The starting design is a 119-residue nanobody set against a Vibrio diacylglycerol kinase family protein, whose sequence here may be a single domain. Every structure and binding effect described comes from computation, not measurement.

Target: MKKIRAILNGKKAGNPELRDAIMKMRDRGVDVQVRVTWESQDMPRLVKEAVTDGIERIVVAGGDGTVNEAASALIHIDHESRPELAIIPLGTANDFATAN

Starting nanobody: QVQLVESGGGLVQAGGSLRLSCAASGYTSSNYANGWYRQAPGKERELVAGIISGSGSTYYADSVKGRFTISRDNAKNTVYLQMNSLKPEDTAVYYCAATDLDRDLEQYWGQGTQVTVSS

Here is the predicted structure of the unmutated complex.
């Protein structure tokens, strides 16, 4: 089973488009493990948690600020341990779920 | 079906305290994002405080930091909002919400409880 750590903005966790995208991936057999951020400082912690847990692919959902936070946290991870980063732009989340 | 019931609202003088409760039923997983929102007349609903049931991570809006405390009793599936040093600006209908992070990511809402802070 393919495993993905999805990191969502907790303030936007009720977004129905995001829900639909994640549920489509889960219906296809993907193990989507959800974590949420409340504040920008949560992202480095959650990225390090994913690395410690052996996660190889992190998916973030949100705008440019969320993407920048995730990318900045990943730069500090050794290349050998660094997870792949994928982005779900709000407004195209169904396209992302279908591709994965 | 997840159902959320708020209680503990009422009328209180400025500087006073209230404790809101949100009793949940119908949870089918253990990983929820719980939140307290409020909506004053003519304003948009705003997130006041949040808590993640698994990690215990919390959030507070700047307008309530140091005055409000969110907590969770896992055995009772109940989320609390302790509101201290209340101000008239805190007057609103307070809603609890829950998002099931592991199952369906649906957001469930209570009916709301009125908090009125008089000067």
């Amino acid at each position: 089973m393919k495993k993905i750590r999805a990191i969502l903005n907790g303030k936007k966790a009720g977004n129905p488009e995001l829900r639909d995208a994640i549920m489509k991936m889960r219906d296809r057999g993907v193990d989507v493990q959800v974590r949420v951020t409340w504040e920008s400082q949560d992202m480095p912690r959650l990225v390090k948690e994913a690395v410690t847990d052996g996660i190889e692919r992190i998916v973030v959902a949100g705008g440019d600020g969320t993407v920048n936070e995730a990318a900045s946290a990943l730069i500090h991870i050794d290349h050998e341990s660094r997870p792949e980063l994928a982005i779900i732009p709000l407004g195209t989340a169904n396209d992302f779920a279908t591709a994965n | 079906q997840v159902q959320l019931v708020e209680s503990g609202g009422g009328l209180v003088q400025a500087g006073g305290s209230l404790r809101l409760s949100c009793a949940a039923s119908g949870y089918t997983s253990s990983n929820y994002a719980n939140g307290w929102y409020r909506q004053a007349p003519g304003k948009e609903r705003e997130l006041v405080a949040g808590i993640i049931s698994g990690s215990g991570s919390t959030y507070y809006a700047d307008s309530v930091k140091g005055r409000f405390t969110i907590s969770r009793d896992n055995a009772k599936n109940t989320v609390y909002l302790q509101m201290n040093s209340l101000k008239p600006e805190d007057t609103a209908v307070y809603y609890c919400a829950a998002t099931d992070l592991d199952r369906d990511l649906e957001q469930y809402w209570g009916q709301g409880t009125q908090v009125t802070v008089s000067s």

Residues are numbered sequentially along each chain, not by an antibody scheme. The nanobody's CDR3 lies across target Ala13, Gly14, Ile22, Val34 and Val36 and makes polar contacts with target Arg19 and Arg26. CDR2 and nearby framework residues meet target Lys11, Trp38 and Glu39. Each candidate is made from the best design so far, called the parent, and compared with it.

## Candidate 1

With T99V+E106R+Q107R, the modelled interaction gets stronger, and this becomes the parent. In CDR3, Val99 extends threonine's contact with target Ala13 to Gly14, while Arg107 trades packing on Gly14 for a hydrogen bond to the Ala13 backbone. Arg106 replaces a salt bridge to target Arg19 with a nearby like charge, normally a cost. Binder Asn31 gains a hydrogen bond to the target's Val34 backbone. No single change can take the credit.

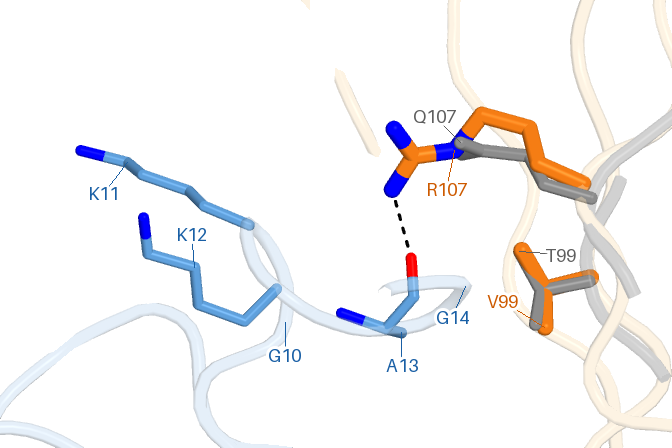
Q107R and T99V are shown near target Lys11, Ala13 and Gly14, with old side chains gray, new ones orange and target residues blue. These views use one predicted model apiece and draw its polar contacts as dashes; the text counts only contacts that most of the models share.

## Candidate 2

S57N+T58I+V99I leaves predicted affinity about level, so the parent stays. In CDR2, Asn57 exchanges a backbone hydrogen bond to target Trp38 for a bond to target Asp42, and position 58 still only grazes Trp38. Ile99 keeps target Ala13 but loses Gly14. Gains and losses may cancel.

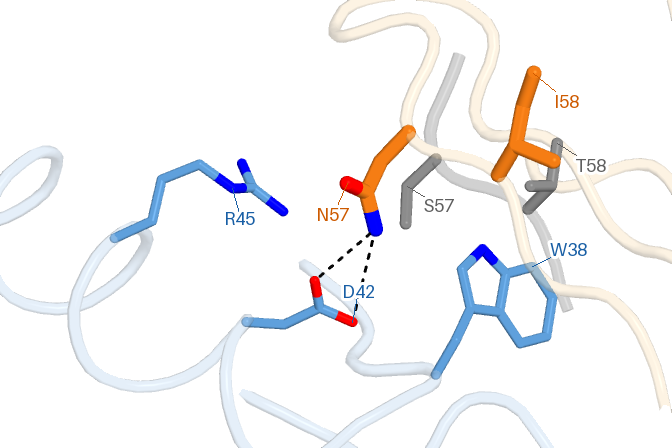
S57N and T58I appear with target Trp38, Asp42 and Arg45.

## Candidate 3

D102M+D104E+L105F underperforms badly in silico. In the parent's CDR3, the Asp102 backbone bonds to target Arg26, Asp104 is peripheral, and Leu105 rests on target Arg19 and Ile22. The variant cannot be placed reliably, so its contacts offer no explanation.

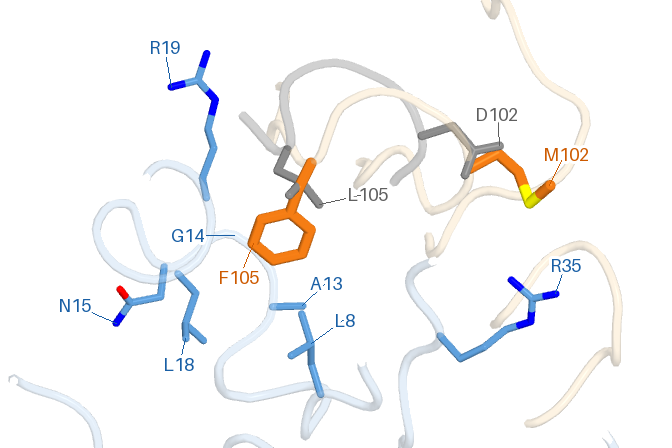
L105F and D102M are drawn with target residues including Gly14, Leu18 and Arg19.

## Candidate 4

V99Y makes predicted affinity far lower. Binder Val99 fits against target Ala13 and Gly14, where tiny side chains allow a close approach to the backbone. Tyrosine may be too large there, though no dependable pose emerges to confirm it.

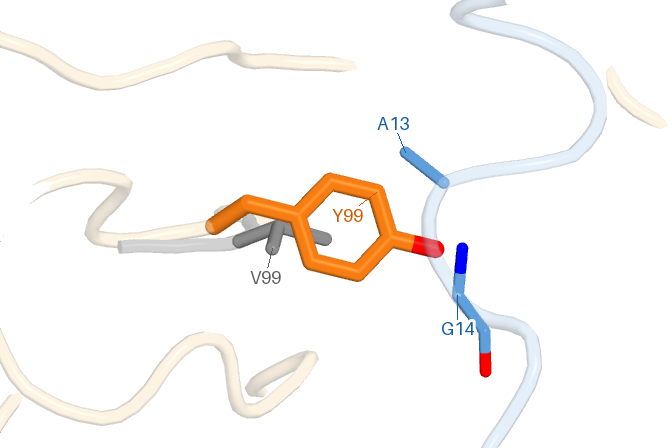
V99Y is shown beside target Ala13 and Gly14.

## Candidate 5

After D102T, the modelled interaction gets weaker. The backbone hydrogen bond to target Arg26 survives, and binder Leu47 even regains contact with target Trp38, so the contacts do not explain the drop. Losing a negative charge near Arg26 is one possibility.

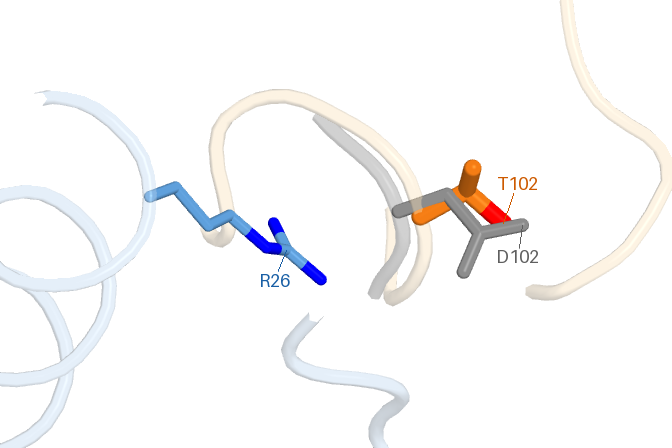
D102T appears next to target Arg26.

## Candidate 6

D104E lowers predicted affinity. Either acid only brushes target Arg19 and Met23, but hydrogen bonds vanish elsewhere: binder Asn31 to target Val34, and binder Asp102 to target Arg26. The longer side chain may shift the loops despite keeping the charge.

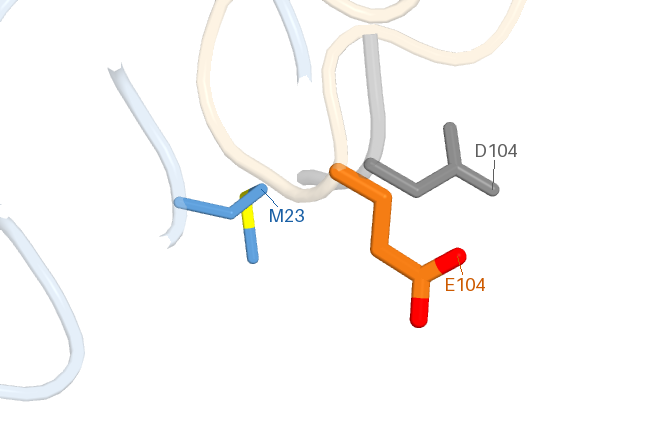
D104E is drawn with target Met23.

## Candidate 7

N31S+G50N+D104S falls far below the parent in silico. The changes replace Asn31, CDR1's link to the target's Val34 backbone, enlarge Gly50 beside target Trp38, and remove a peripheral CDR3 charge. With no trustworthy pose for the variant, the cause stays open.

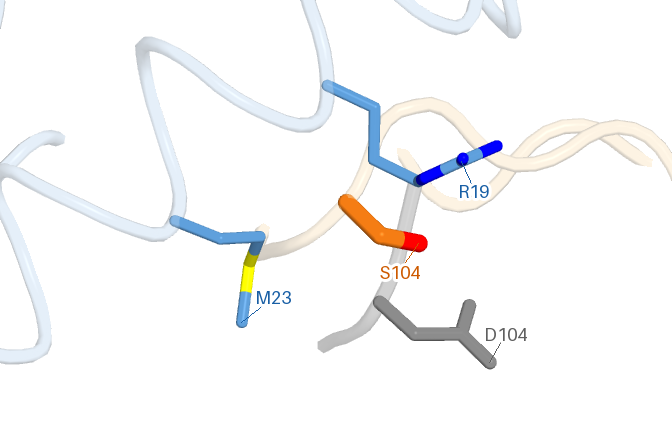
D104S is shown near target Arg19 and Met23, with the variant overlaid on the parent's pose.

## Candidate 8

A33V outperforms the parent in silico and is carried forward. In CDR1, Ala33 makes no steady contact, whereas valine reaches target Val36 and Trp38. Its extra methyl groups probably fill space against this hydrophobic patch, outweighing the loss of binder Asp102's backbone bond to target Arg26.

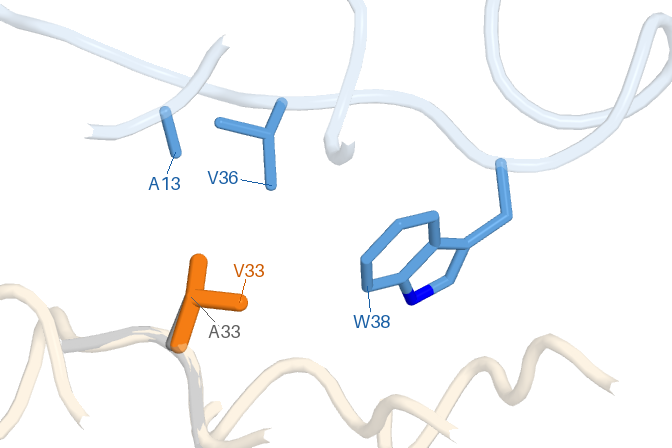
A33V appears with target Ala13, Val36 and Trp38.

## Candidate 9

With G50Q+L101Y+R107S, predicted affinity is much lower. The parent has Gly50 near target Trp38, Leu101 on target Val34 and Val36, and Arg107 bonded to target Ala13. Crowding by glutamine or tyrosine is plausible, but the variant's placement is too uncertain to tell.

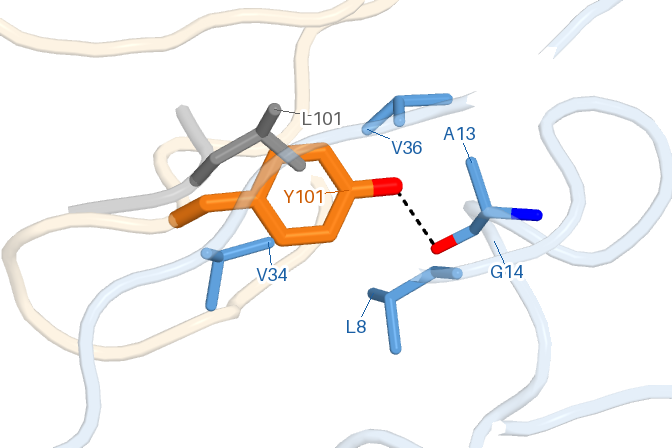
L101Y is drawn with target residues including Ala13, Val34 and Val36.

## Candidate 10

L105T weakens the modelled interaction. Leu105 in CDR3 nestles against target Arg19, Ile22 and Val34, while the shorter, more polar threonine only skims the surface. Binder Tyr59 also loses its hydrogen bond to target Lys11. Leucine's nonpolar reach seems to matter here.

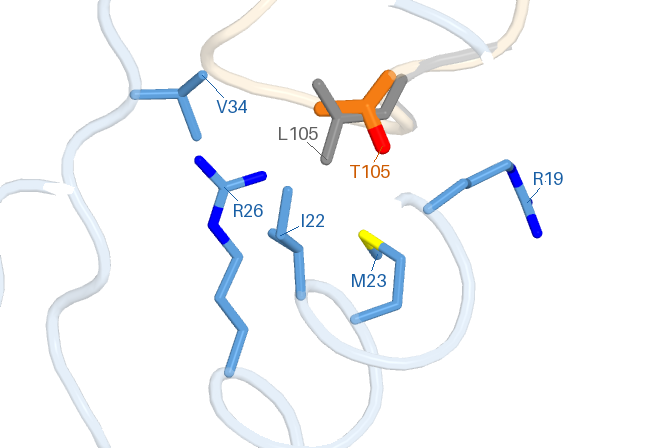
L105T is shown among target Arg19, Ile22, Met23, Arg26 and Val34.

## Candidate 11

L101K underperforms in silico. Lysine keeps the backbone bond to target Arg26 and the packing on target Val34, but loses Val36, and binder Asn31's hydrogen bond goes too. A charged, unbranched chain probably covers the two valines less well than leucine.

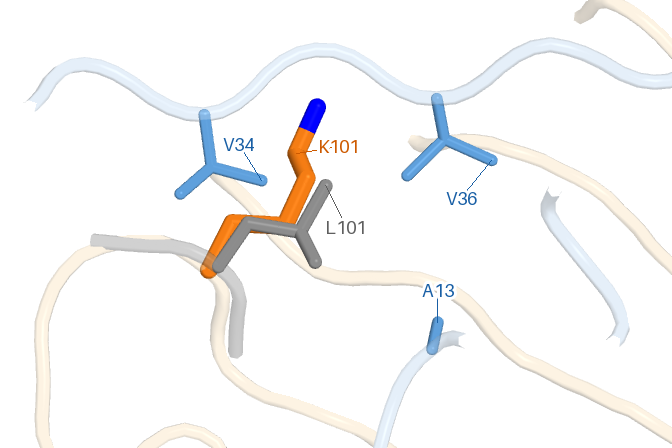
L101K appears beside target Ala13, Val34 and Val36.

## Candidate 12

V33I+Y59N+L101Y makes the modelled interaction far weaker. Ile33 adds contact with target Gly10, but Asn59 in CDR2 gives up both tyrosine's packing and its hydrogen bond with target Lys11. Tyr101 stays on the target valines yet loses the backbone bond to target Arg26. Either loss could contribute.

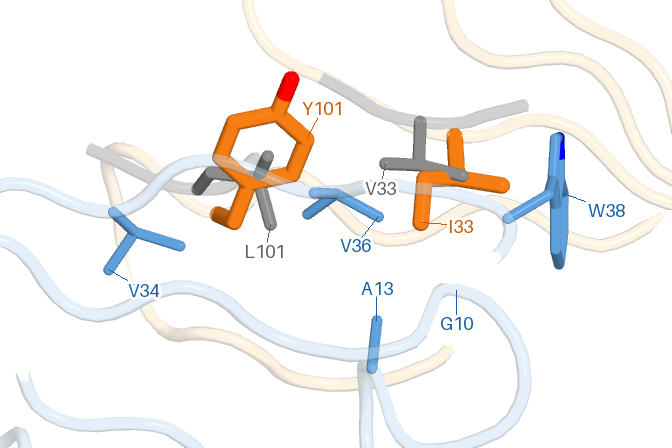
L101Y and V33I are drawn with target Gly10, Ala13, Val34, Val36 and Trp38.

## Candidate 13

For V99I+L101F+D102N, predicted affinity drops sharply. Phe101 adds contact with target Ala13, Ile99 loses target Gly14, and position 102 remains marginal. Binder Val33 leaves target Val36, and binder Tyr59 and Arg103 lose their hydrogen bonds. The ring may displace its neighbours, although no candidate tests it alone.

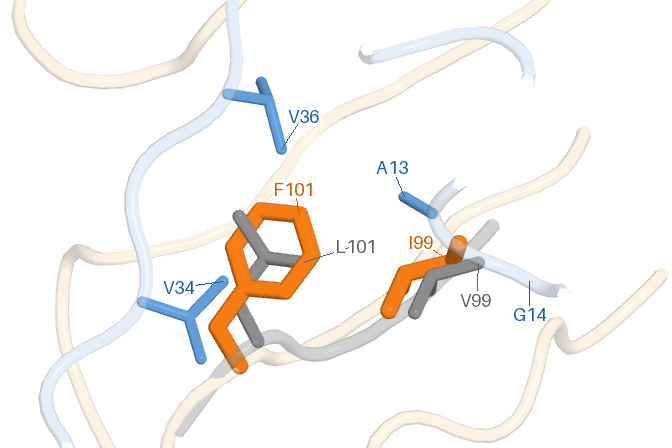
L101F and V99I appear with target Ala13, Gly14, Val34 and Val36.

## Candidate 14

G50P underperforms by a wide margin in silico. Proline presses on target Trp38, which glycine hardly reaches, but binder Ile52 loses that ring, binder Val33 loses target Val36, and binder Tyr59 loses its bond to target Lys11. Proline's bulk or rigid backbone may distort CDR2, so one new contact costs several others.

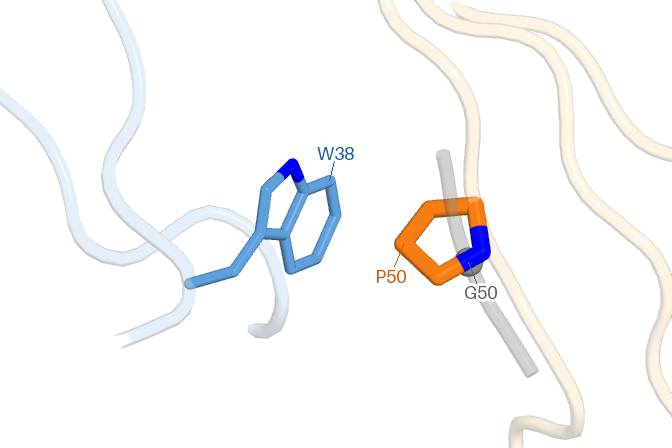
G50P is shown against target Trp38.

## Candidate 15

R107L makes little difference to predicted affinity and is not kept. Leucine loses the hydrogen bond to the target's Ala13 backbone and only grazes Gly14, while binder Tyr59's bond to target Lys11 also disappears. Neither bond appears essential by itself.

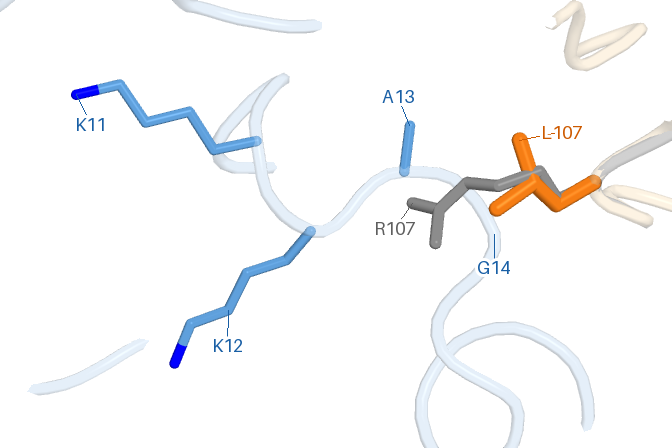
R107L is drawn near target Lys11, Lys12, Ala13 and Gly14.

## Candidate 16

R103Y performs on a par with the parent in silico, and arginine stays. This CDR3 position bonds to target Arg26 through its backbone, which tyrosine offers equally well.

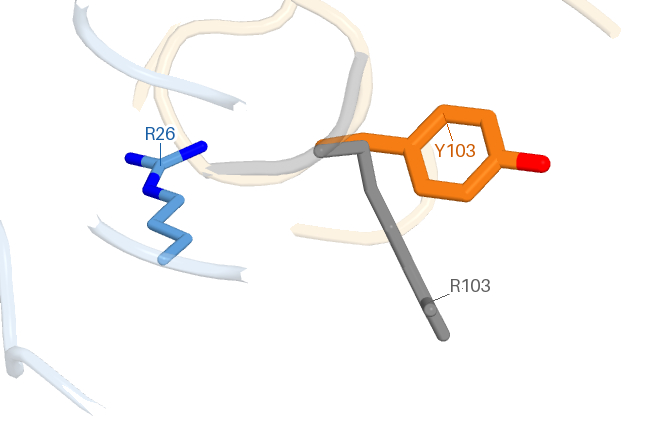
R103Y appears beside target Arg26.

## Candidate 17

With R103D, the modelled interaction holds about steady, and the parent stands. The backbone bond to target Arg26 persists, and binder Ile52 picks up target Thr37. Tolerance of a reversed charge suggests that this side chain contributes little.

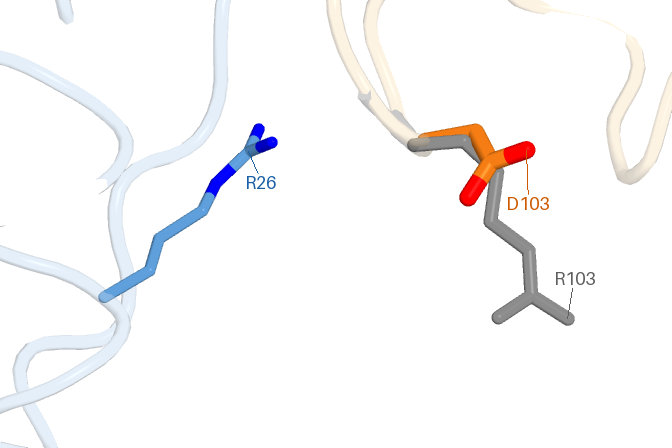
R103D is shown with target Arg26.

## Candidate 18

I52S gives higher predicted affinity and becomes the parent. In CDR2, isoleucine's packing on target Val36 and Trp38 gives way to a hydrogen bond from serine to Trp38. Since binder Val33 already covers both residues, a small polar partner may be worth more than further hydrophobic bulk.

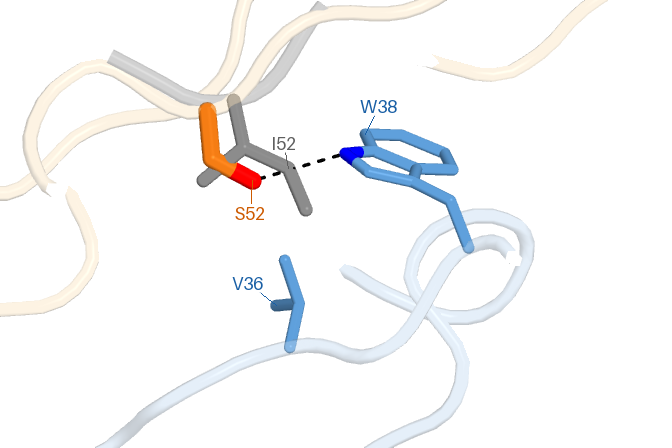
I52S is drawn with target Val36 and Trp38.

## Candidate 19

N34S leaves predicted affinity essentially unchanged and is not adopted. The binder's Asn34, in CDR1, scarcely meets target Trp38, and serine makes no lasting contact, so there is apparently little to lose.

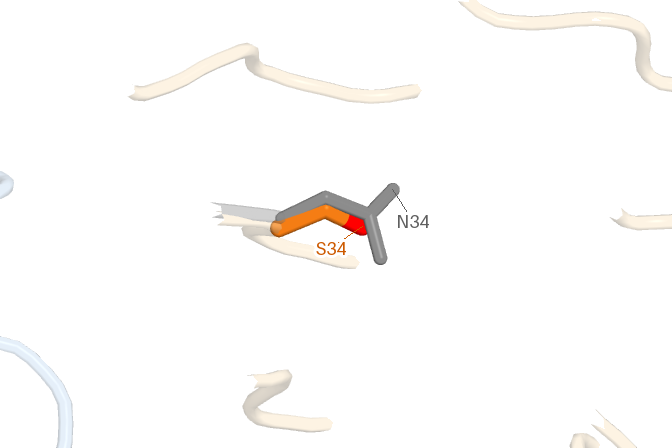
N34S is shown with no target residue close enough to draw.

## The resulting design

The best design is candidate 18, carrying A33V+I52S+T99V+E106R+Q107R. It far outperforms the starting nanobody in silico, and its interface is predicted with confidence.

Final nanobody: QVQLVESGGGLVQAGGSLRLSCAASGYTSSNYVNGWYRQAPGKERELVAGISSGSGSTYYADSVKGRFTISRDNAKNTVYLQMNSLKPEDTAVYYCAAVDLDRDLRRYWGQGTQVTVSS

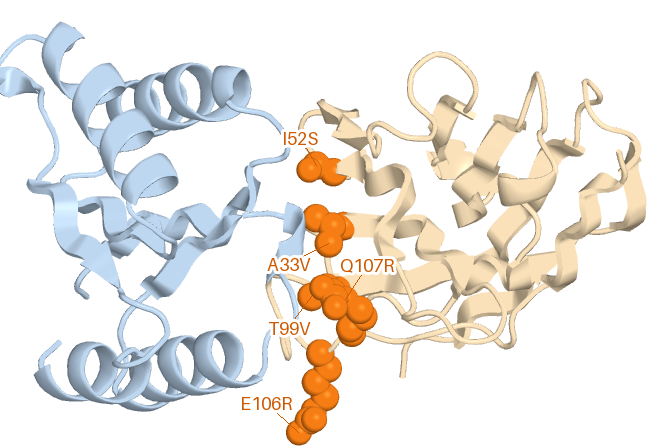
The whole final complex is shown with the target pale blue, the binder pale orange and side chains that differ from the start as orange spheres.

The predictions favor modest aliphatic side chains on this target's nonpolar surface: binder Val33 on target Val36 and Trp38, Val99 on target Ala13 and Gly14, Leu101 on target Val34 and Val36, and Leu105 on target Arg19 and Ile22. Around them, they favor a small hydrogen-bonding residue at binder position 52, with Asn31 retained against the target's Val34 backbone and Tyr59 against target Lys11 and Trp38. Target Arg26 is held through the CDR3 backbone, and binder positions 34, 103 and 107 tolerate the single changes tried.

In the binder, the predictions disfavor tyrosine at 99, proline at 50, lysine at 101, threonine at 102 or 105, and glutamate at 104. Aromatic rings at 101 and amide side chains at 50 also warrant caution, although they appear only alongside other changes.